A binder for this site on an archaeal SprT-like domain-containing protein faces a mixed chemical problem. The surface is rich in lysine and arginine, but also offers aromatic rings and exposed backbone, so charge, shape and hydrogen bonding must be satisfied together.

Target sequence: MNTDQALIIGKQILKQHNIFDWNIEIDRAKKRLGCCHWKTKKITLSKEFTELNNEAIILNTIKHEVAHIIAGYTAGHGQYWKVICKIVGCNDSRFVDSSIINRPKGKRIYICPICKETYTYNRILKRNYSCITCSTKNNNGKYTEKYKLILK

Starting minibinder, 89 residues: SEDEEIRRLYELARAGDREAFEELVRRMVARHGLPAVAAQFNVSEAEIFRDVGAVFEGSESEILLDYILDDEDGDDRLVFLEWVDLALQ

Structure prediction before any mutation:
Amino acid sequence: MNTDQALIIGKQILKQHNIFDWNIEIDRAKKRLGCCHWKTKKITLSKEFTELNNEAIILNTIKHEVAHIIAGYTAGHGQYWKVICKIVGCNDSRFVDSSIINRPKGKRIYICPICKETYTYNRILKRNYSCITCSTKNNNGKYTEKYKLILK
Amino acid sequence: SEDEEIRRLYELARAGDREAFEELVRRMVARHGLPAVAAQFNVSEAEIFRDVGAVFEGSESEILLDYILDDEDGDDRLVFLEWVDLALQ
């Protein structure tokens, strides 16, 4: 979805819910679609996530953040927030199904030495991680040096 | 007090002190639990472990730190620090 269009629609949704003291902006988050910034009263949408995903996903994200504003900071993702999600018209699960979201890929490529599966991150890993596929199959889902991810 | 030490670490971390930021992450995870801190990023603890596609060998605070720092533009670092500031109110 185009980011300028997402901001226009986001401002319309804020106005529809009588929210006049919050704004909506673009940020460069790589790990999340959207966020409320309570001190500055702004919603931020990830540039890359917005560009990689369709309008339905981005509208649901905007409405999710609007539900937070209406429910209040202390409600978090609790029951009151879920009630507000139904009123606003967004998914009342705090997490969108990961299979339908297109995510930015990191520029650092790690590979499992055994199955050759690749994993991407935005920076060099400082800790030991192992391949989830191999660890699940052959080590009860636990870390093992045998499957340690290697910078390609 | 614990709150005074967290506020000191917060001010140092805002100024760019990396060790203070790492210690701040450890303390906030210890105080609130990983699920509560992860929620500030609209993610579950399970998503932090699962969405990176890898099995972890560190502490909960270390995986969260790696998650936050994998955002090279610092947006998630900002989100974390803003939350710490609100939590100290």
């Amino acid at each position: 979805m185009n980011t300028d269009q997402a901001l226009i629609i986001g401002k319309q949704i804020l106005k529809q819910h009588n929210i006049f003291d919050w704004n909506i902006e673009i940020d460069r988050a790589k790990k999340r679609l959207g966020c409320c910034h309570w001190k500055t009263k702004k919603i931020t949408l990830s540039k890359e996530f917005t560009e990689l995903n369709n309008e339905a996903i981005i509208l649901n994200t905007i409405k999710h953040e609007v539900a937070h504003i209406i429910a209040g900071y202390t409600a978090g993702h609790g029951q009151y927030w879920k009630v507000i999600c139904k009123i606003v018209g967004c998914n009342d699960s705090r997490f969108v199904d990961s299979s339908i979201i297109n995510r930015p890929k990191g520029k650092r490529i790690y590979i499992c030495p055994i199955c050759k599966e690749t994993y991407t991150y935005n920076r060099i890993l400082k800790r030991n991680y192992s391949c989830i596929t191999c660890s699940t199959k052959n080590n009860n889902g636990k870390y093992t040096e045998k499957y340690k991810l290697i910078l390609k | 007090s614990e709150d005074e030490e967290i506020r000191r670490l917060y001010e140092l971390a805002r100024a760019g002190d990396r060790e203070a930021f790492e210690e701040l992450v450890r303390r906030m995870v210890a105080r609130h639990g990983l699920p509560a801190v992860a929620a500030q990023f609209n993610v579950s603890e399970a998503e932090i472990f699962r969405d990176v596609g890898a099995v972890f060998e560190g502490s909960e605070s270390e995986i969260l730190l790696d998650y936050i720092l994998d955002d090279e533009d610092g947006d998630d670092r900002l989100v974390f620090l803003e939350w710490v500031d609100l939590a100290l109110q």

All structures and outcomes here come from computation, and no affinity has been measured. Each step mutates the incumbent, the best design so far. Mutated residues are always the binder's, and the residues they touch are the target's.

## Step 1: Positions 22, 47, 69

The mutations are E22->K, E47->I and L69->A. E22 and E47 only graze K126 and F95, respectively, while L69 rests on R123. What's the binding verdict?

Result: Unfavorable, with much weaker predicted binding and no reliable pose. Losing two acids beside a basic surface may hurt, as may shortening the leucine. The incumbent stays.

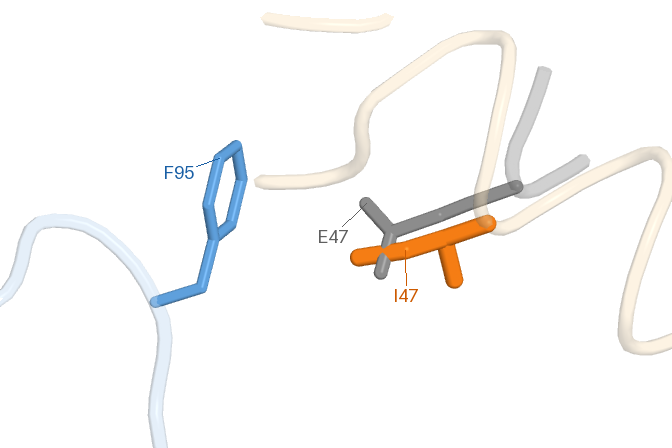
E47->I beside target F95, with the old side chain gray, the new one orange and target residues blue. Only one of the repeated predictions is pictured each time, with dashes for its possible hydrogen bonds; the text follows the consensus of the predictions, so the two can differ.

## Step 2: Positions 47, 55, 79, 82

This step makes E47->V, V55->Y, V79->E and E82->N. E47 skims F95, V79 contacts C35, and E82 hydrogen-bonds to H37. Loop residue V55 pairs backbones with S130 and nestles among I132, S135 and G141 to Y143. Is binding stronger or weaker?

Result: Far weaker, by prediction, and the binder cannot be confidently placed. Tyrosine may overfill the valine's niche, though the other mutations could equally be responsible.

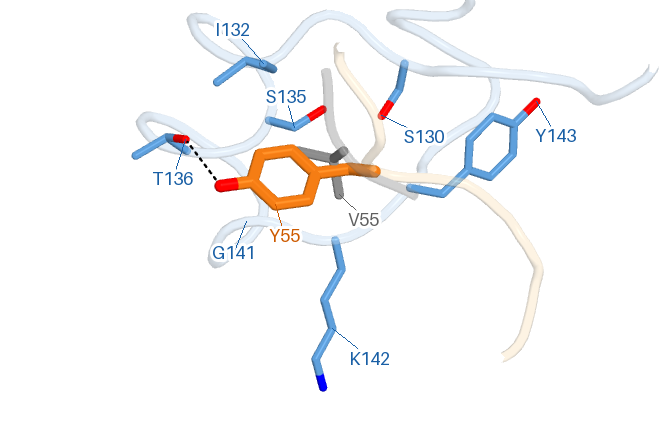
V55->Y among target S130, I132, S135 and Y143.

## Step 3: Positions 57, 76, 82

E57 lies against Y143, D76 forms a salt bridge with R32, and E82 bonds to H37. Could E57->P, D76->Y and E82->K cost the binder some grip?

Result: Yes, the predicted grip loosens sharply, leaving no trustworthy pose. Removing three acids and adding a lysine probably suits this positive surface poorly.

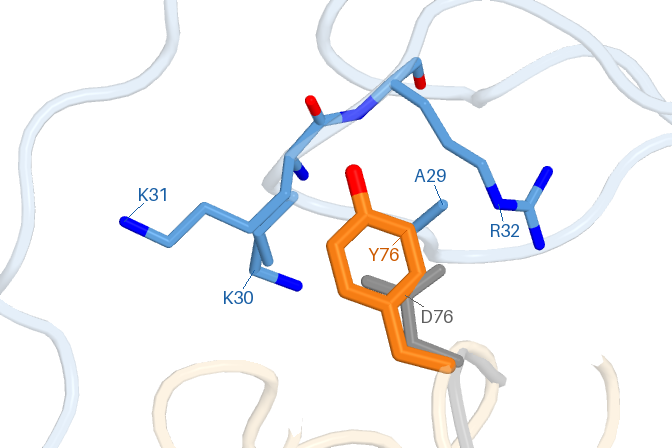
D76->Y overlaid on the earlier pose, near target K31 and R32.

## Step 4: Positions 54, 55, 76, 85

In the loop, A54 touches Y129 and V55 fills its niche by S130. In helix 6, D76 and D85 pair with R32 and K39. Do A54->V, V55->I, D76->E and D85->W disrupt association?

Result: No, predicted association is promoted, and this becomes the incumbent. V54 now meets I132 while I55 only brushes Y143, suggesting that the loop has slid. E76 keeps the R32 bridge and packs on K31 and R32, plausibly through its extra length. W85 lies against K39, which gains a hydrogen bond from binder Y10. No single mutation can be credited.

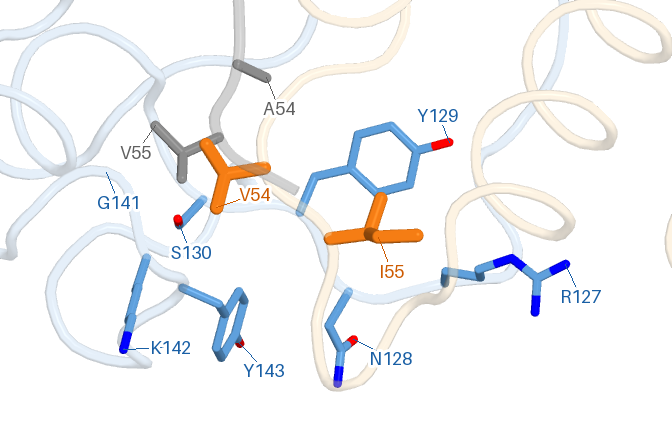
V55->I and A54->V near target Y129, S130 and Y143, with the old binder overlaid on the new pose.

## Step 5: Positions 14, 39, 41, 76

Next come R14->Q, A39->S, F41->K and E76->Q. R14 sits near the like-charged K39, A39 grazes H77 and R94, F41 grazes R32, and E76 bridges to R32. What's the verdict?

Result: Unfavorable: weaker predicted binding. Q14, S39 and K41 make only glancing contact. Q76 retains K31 but loses the bridge, a plausible cost even though binder D75 picks up R32. Binder N42 also loses its bond to the target's G34 backbone.

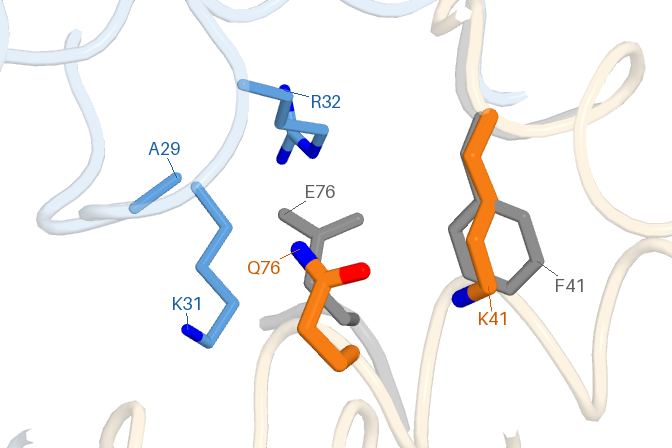
E76->Q and F41->K near target K31 and R32.

## Step 6: Positions 10, 50, 56, 71

Y10 hydrogen-bonds to K39, R50 skims S98 and I132, F56 rests on N128 and Y143, and D71 bonds to the K30 backbone. With Y10->F, R50->F, F56->M and D71->Y, is binding stronger or weaker?

Result: Much weaker in the model, with no dependable pose. Losing the hydroxyl at 10 and the compact acid at 71 may strip away useful polar contacts.

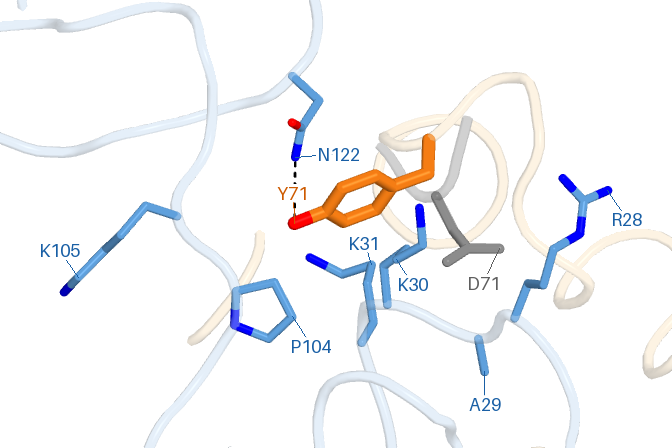
D71->Y near target K30, K31 and N122.

## Step 7: Positions 47, 62, 70

E47 now forms a salt bridge with R103, as E62 does with R127. D70, in helix 5, bridges to K31, packs on Y121 and hydrogen-bonds to N122 and R123. Could E47->A, E62->R and D70->T cost some grip?

Result: Yes, the predicted grip loosens greatly, and no credible pose emerges. All three bridging acids are gone and an arginine replaces R127's partner, so electrostatics is the likely cause.

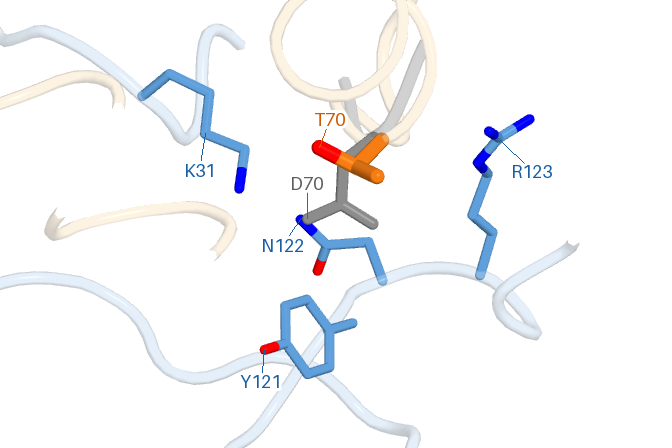
D70->T overlaid on the earlier pose, beside target K31, Y121, N122 and R123.

## Step 8: Positions 51, 52, 56

Three loop residues change: D51->P, V52->F and F56->E. D51 lightly touches K31 and Y121, V52 contacts Y129, and F56 contacts N128 and Y143. Is association disrupted?

Result: No, it is predicted to improve, giving a new incumbent. The P51 backbone bonds to Y121, and F52 spans Y121 and Y129. E56 keeps the old packing and adds hydrogen bonds to N128, despite nearby target E145. A stiffer, better-fitting loop may outweigh the loss of the bonds from binder Y10 to K39 and from binder E62 to R127.

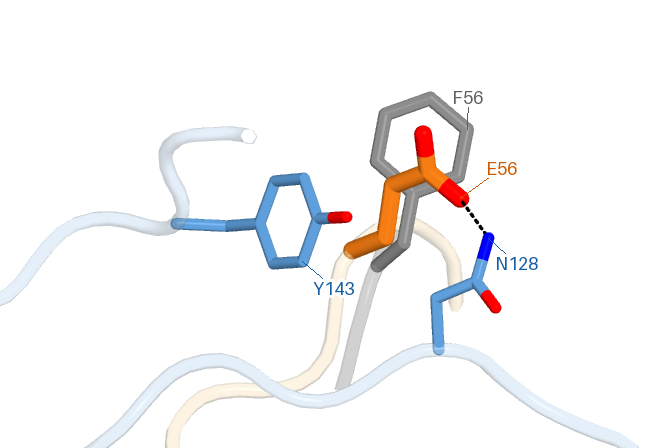
F56->E beside target N128 and Y143.

## Step 9: Positions 43, 47, 50, 53

V43 grazes K31, R32 and F95, while G53 skims the region around Y121 and Y129. E47 bridges to R103, and R50 lies against that same arginine. What's the verdict on V43->T, E47->Q, R50->H and G53->D?

Result: Unfavorable: far weaker predicted binding. T43, Q47 and D53 make only slight contact, H50 makes no lasting contact, and binder P51 loses its Y121 bond. Releasing R103 probably hurts, and replacing glycine may strain the loop.

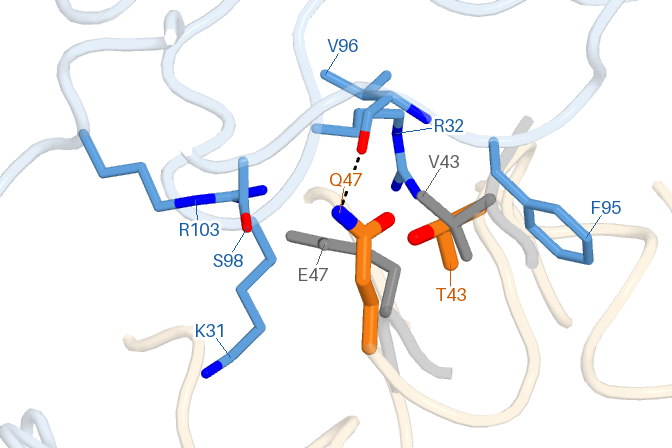
E47->Q and V43->T near target R32, F95, S98 and R103.

## Step 10: Positions 62, 63, 67, 78

E62 rests on R127, I63 grazes Y129, and L78 grazes H37. Y67 packs on K31 and bonds to its backbone. Do E62->D, I63->L, Y67->R and L78->D make binding stronger or weaker?

Result: Much weaker, as computed. D62 bridges to R127 and L63 contacts Y129, but R67 hardly reaches K31 and D78 has no stable partner. Swapping a ring for a positive charge beside a lysine may outweigh the gains.

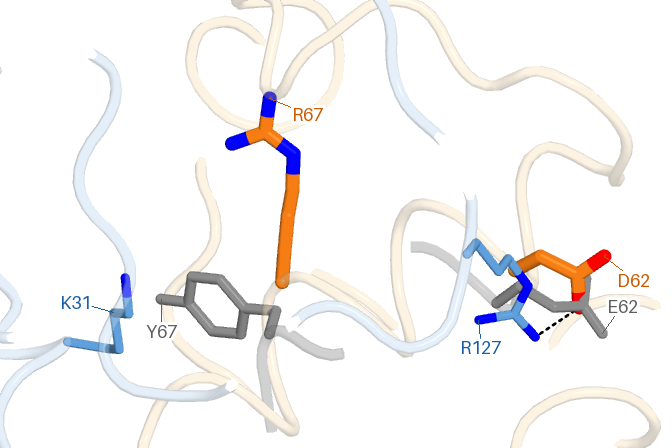
E62->D and Y67->R with target R127 and K31.

## Step 11: Positions 37, 40, 52, 85

V37 has no lasting target contact, and Q40 skims C35 and Y73. F52 spans Y121 and Y129, and W85 rests on K39. Could V37->P, Q40->G, F52->P and W85->D cost some grip?

Result: Yes, the modelled grip loosens greatly and the pose shifts. P52 holds Y121 but loses Y129, D85 restores the K39 bridge, and P37 and G40 touch little. Proline and glycine may destabilize helix 3, adding to the loss of two rings.

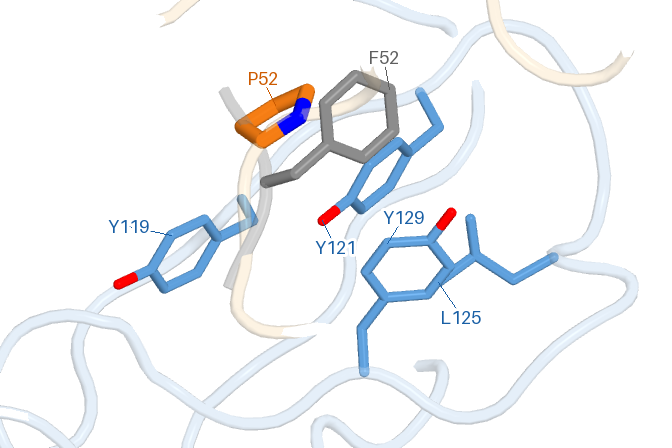
F52->P near target Y121, L125 and Y129.

## Step 12: Position 32

Binder H32, in helix 2, has no stable contact with the target. Does H32->Y disrupt association?

Result: No, predicted association is essentially unaffected, and the incumbent stays. Y32 also lies away from the target, which probably explains the tie, although a few polar contacts change elsewhere.

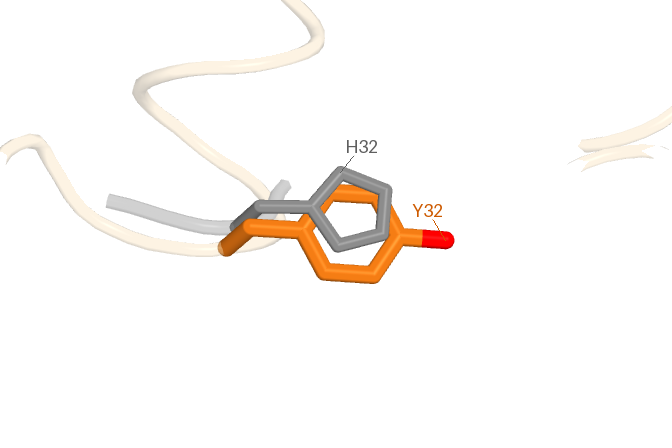
H32->Y, with no target residue close enough to draw.

## Step 13: Positions 41, 62, 79

F41 brushes R32, E62 rests on R127, and V79 sits against C35. What's the verdict on F41->R, E62->L and V79->A?

Result: Unfavorable: weaker predicted binding. L62 still contacts R127, but R41 brings a positive charge near R32, and A79 scarcely reaches C35. Repulsion and looser packing are both plausible causes.

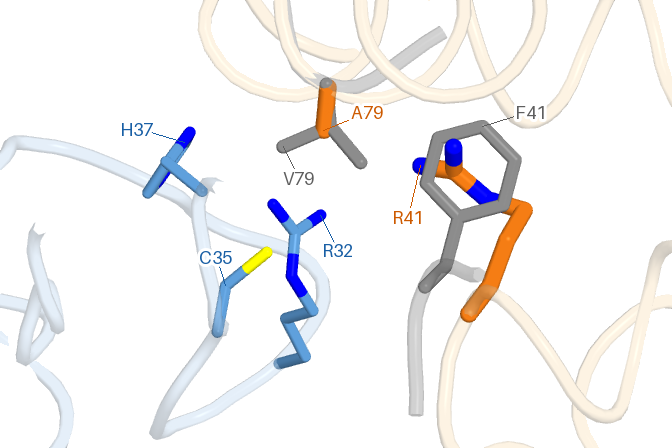
V79->A and F41->R near target R32, C35 and H37.

## Step 14: Position 44

Loop residue S44 lies against F95. Does S44->V make binding stronger or weaker?

Result: Weaker, by prediction. V44 keeps no lasting target contact, and binder R50, D71 and E82 each lose one. A greasier residue might seem to suit phenylalanine, but the branched side chain may not fit this loop's shape.

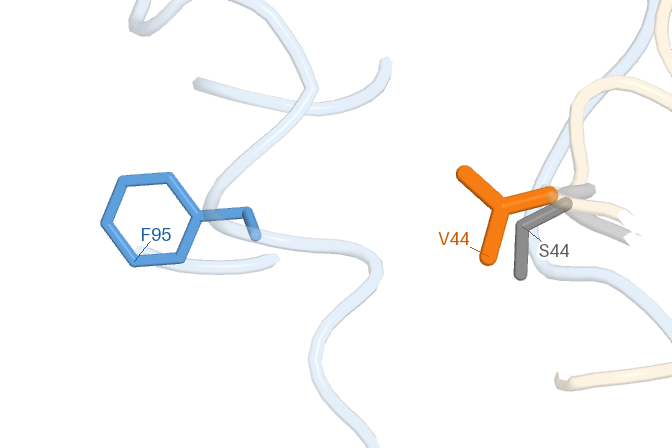
S44->V beside target F95.

## Step 15: Positions 56, 70, 72, 73

E56 bonds to N128, and D70 ties K31 to the N122 region. E72 bridges to K107, and D73 to R28 and K30. Could E56->Q, D70->K, E72->D and D73->L cost some grip?

Result: Yes, the predicted grip loosens drastically, with no convincing pose. Lysine at 70 would face K31, and leucine at 73 cannot form salt bridges, so this acidic stretch probably stops matching the target.

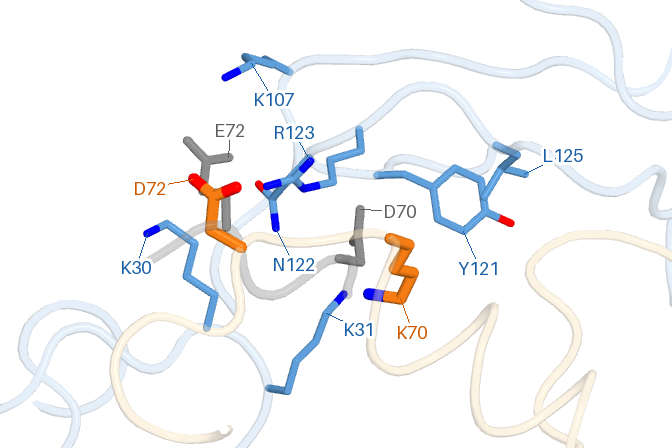
D70->K and E72->D overlaid on the earlier pose, near target K31, K107, N122 and R123.

## Step 16: Position 67

Y67, in helix 5, lies against K31 and hydrogen-bonds to its backbone. Does Y67->W disrupt association?

Result: No, predicted association is promoted, and this variant becomes the incumbent. W67 still packs on K31, though the hydrogen bond disappears, as does binder E72's bridge to K107. The contacts alone do not explain the gain, but the broader ring may cover the lysine's hydrocarbon stem better.

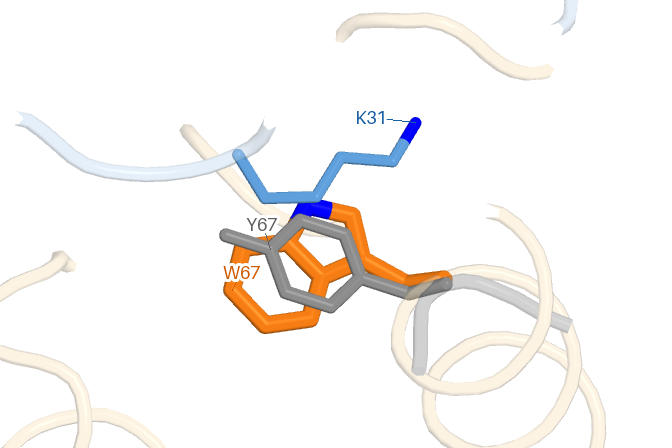
Y67->W beside target K31.

## Step 17: Position 54

V54 now pairs backbones with S130 and packs among I132, G141, K142 and Y143. What's the verdict on V54->S?

Result: Indifferent: no real change in predicted binding, so the incumbent stays. S54 keeps the S130 pairing and the contacts with K142 and Y143. It gives up I132 but bonds to the G141 backbone, apparently an even trade.

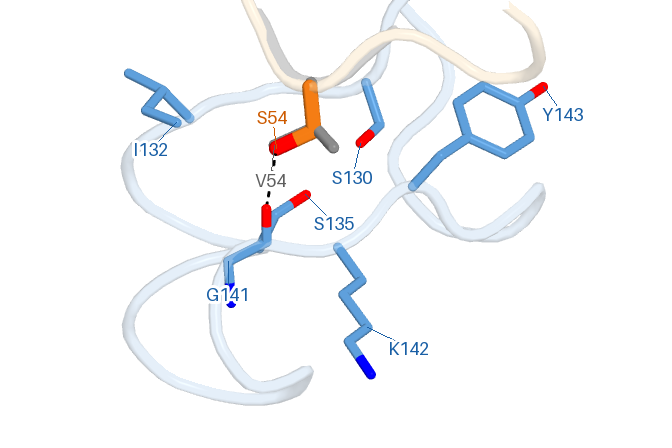
V54->S among target S130, I132, G141, K142 and Y143.

## What the target wants

The best design is that of step 16, which also carries the mutations of steps 4 and 8. Its modelled interface is confident, and its predicted binding is far better than the start's.

Final sequence: SEDEEIRRLYELARAGDREAFEELVRRMVARHGLPAVAAQFNVSEAEIFRPFGVIEEGSESEILLDWILDDEDGDERLVFLEWVWLALQ

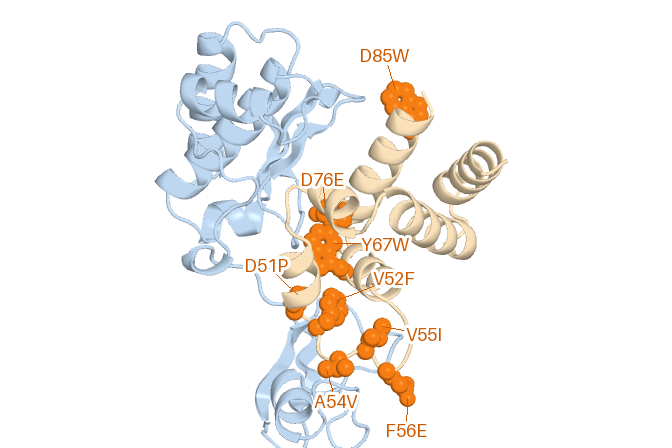
The final complex, with the target pale blue, the binder pale orange and side chains that differ from the start as orange spheres.

The predictions favor acids facing the target's basic residues: binder D70 at K31, D73 at R28 and K30, E76 at R32, E47 at R103 and D66 at R127. They also favor a loop that bonds to Y121, S130 and N128 through binder P51, V54 and E56, with aromatic F52 across the target's Y121 and Y129. Much of this evidence comes from grouped mutations, so individual contributions remain uncertain.

Single mutations give firmer guidance: tryptophan is preferred to tyrosine at 67, serine is preferred to valine at 44, and 54 accepts either valine or serine. In helix 6, the best design packs V79 on target C35, W85 on K39, and L86 on W38 and Y73.

The predictions argue against stripping away the bridging acids, adding positive charge near target K31, R32 or R127, and putting proline or glycine into binder helix 3. An extra salt bridge does not by itself ensure better predicted binding.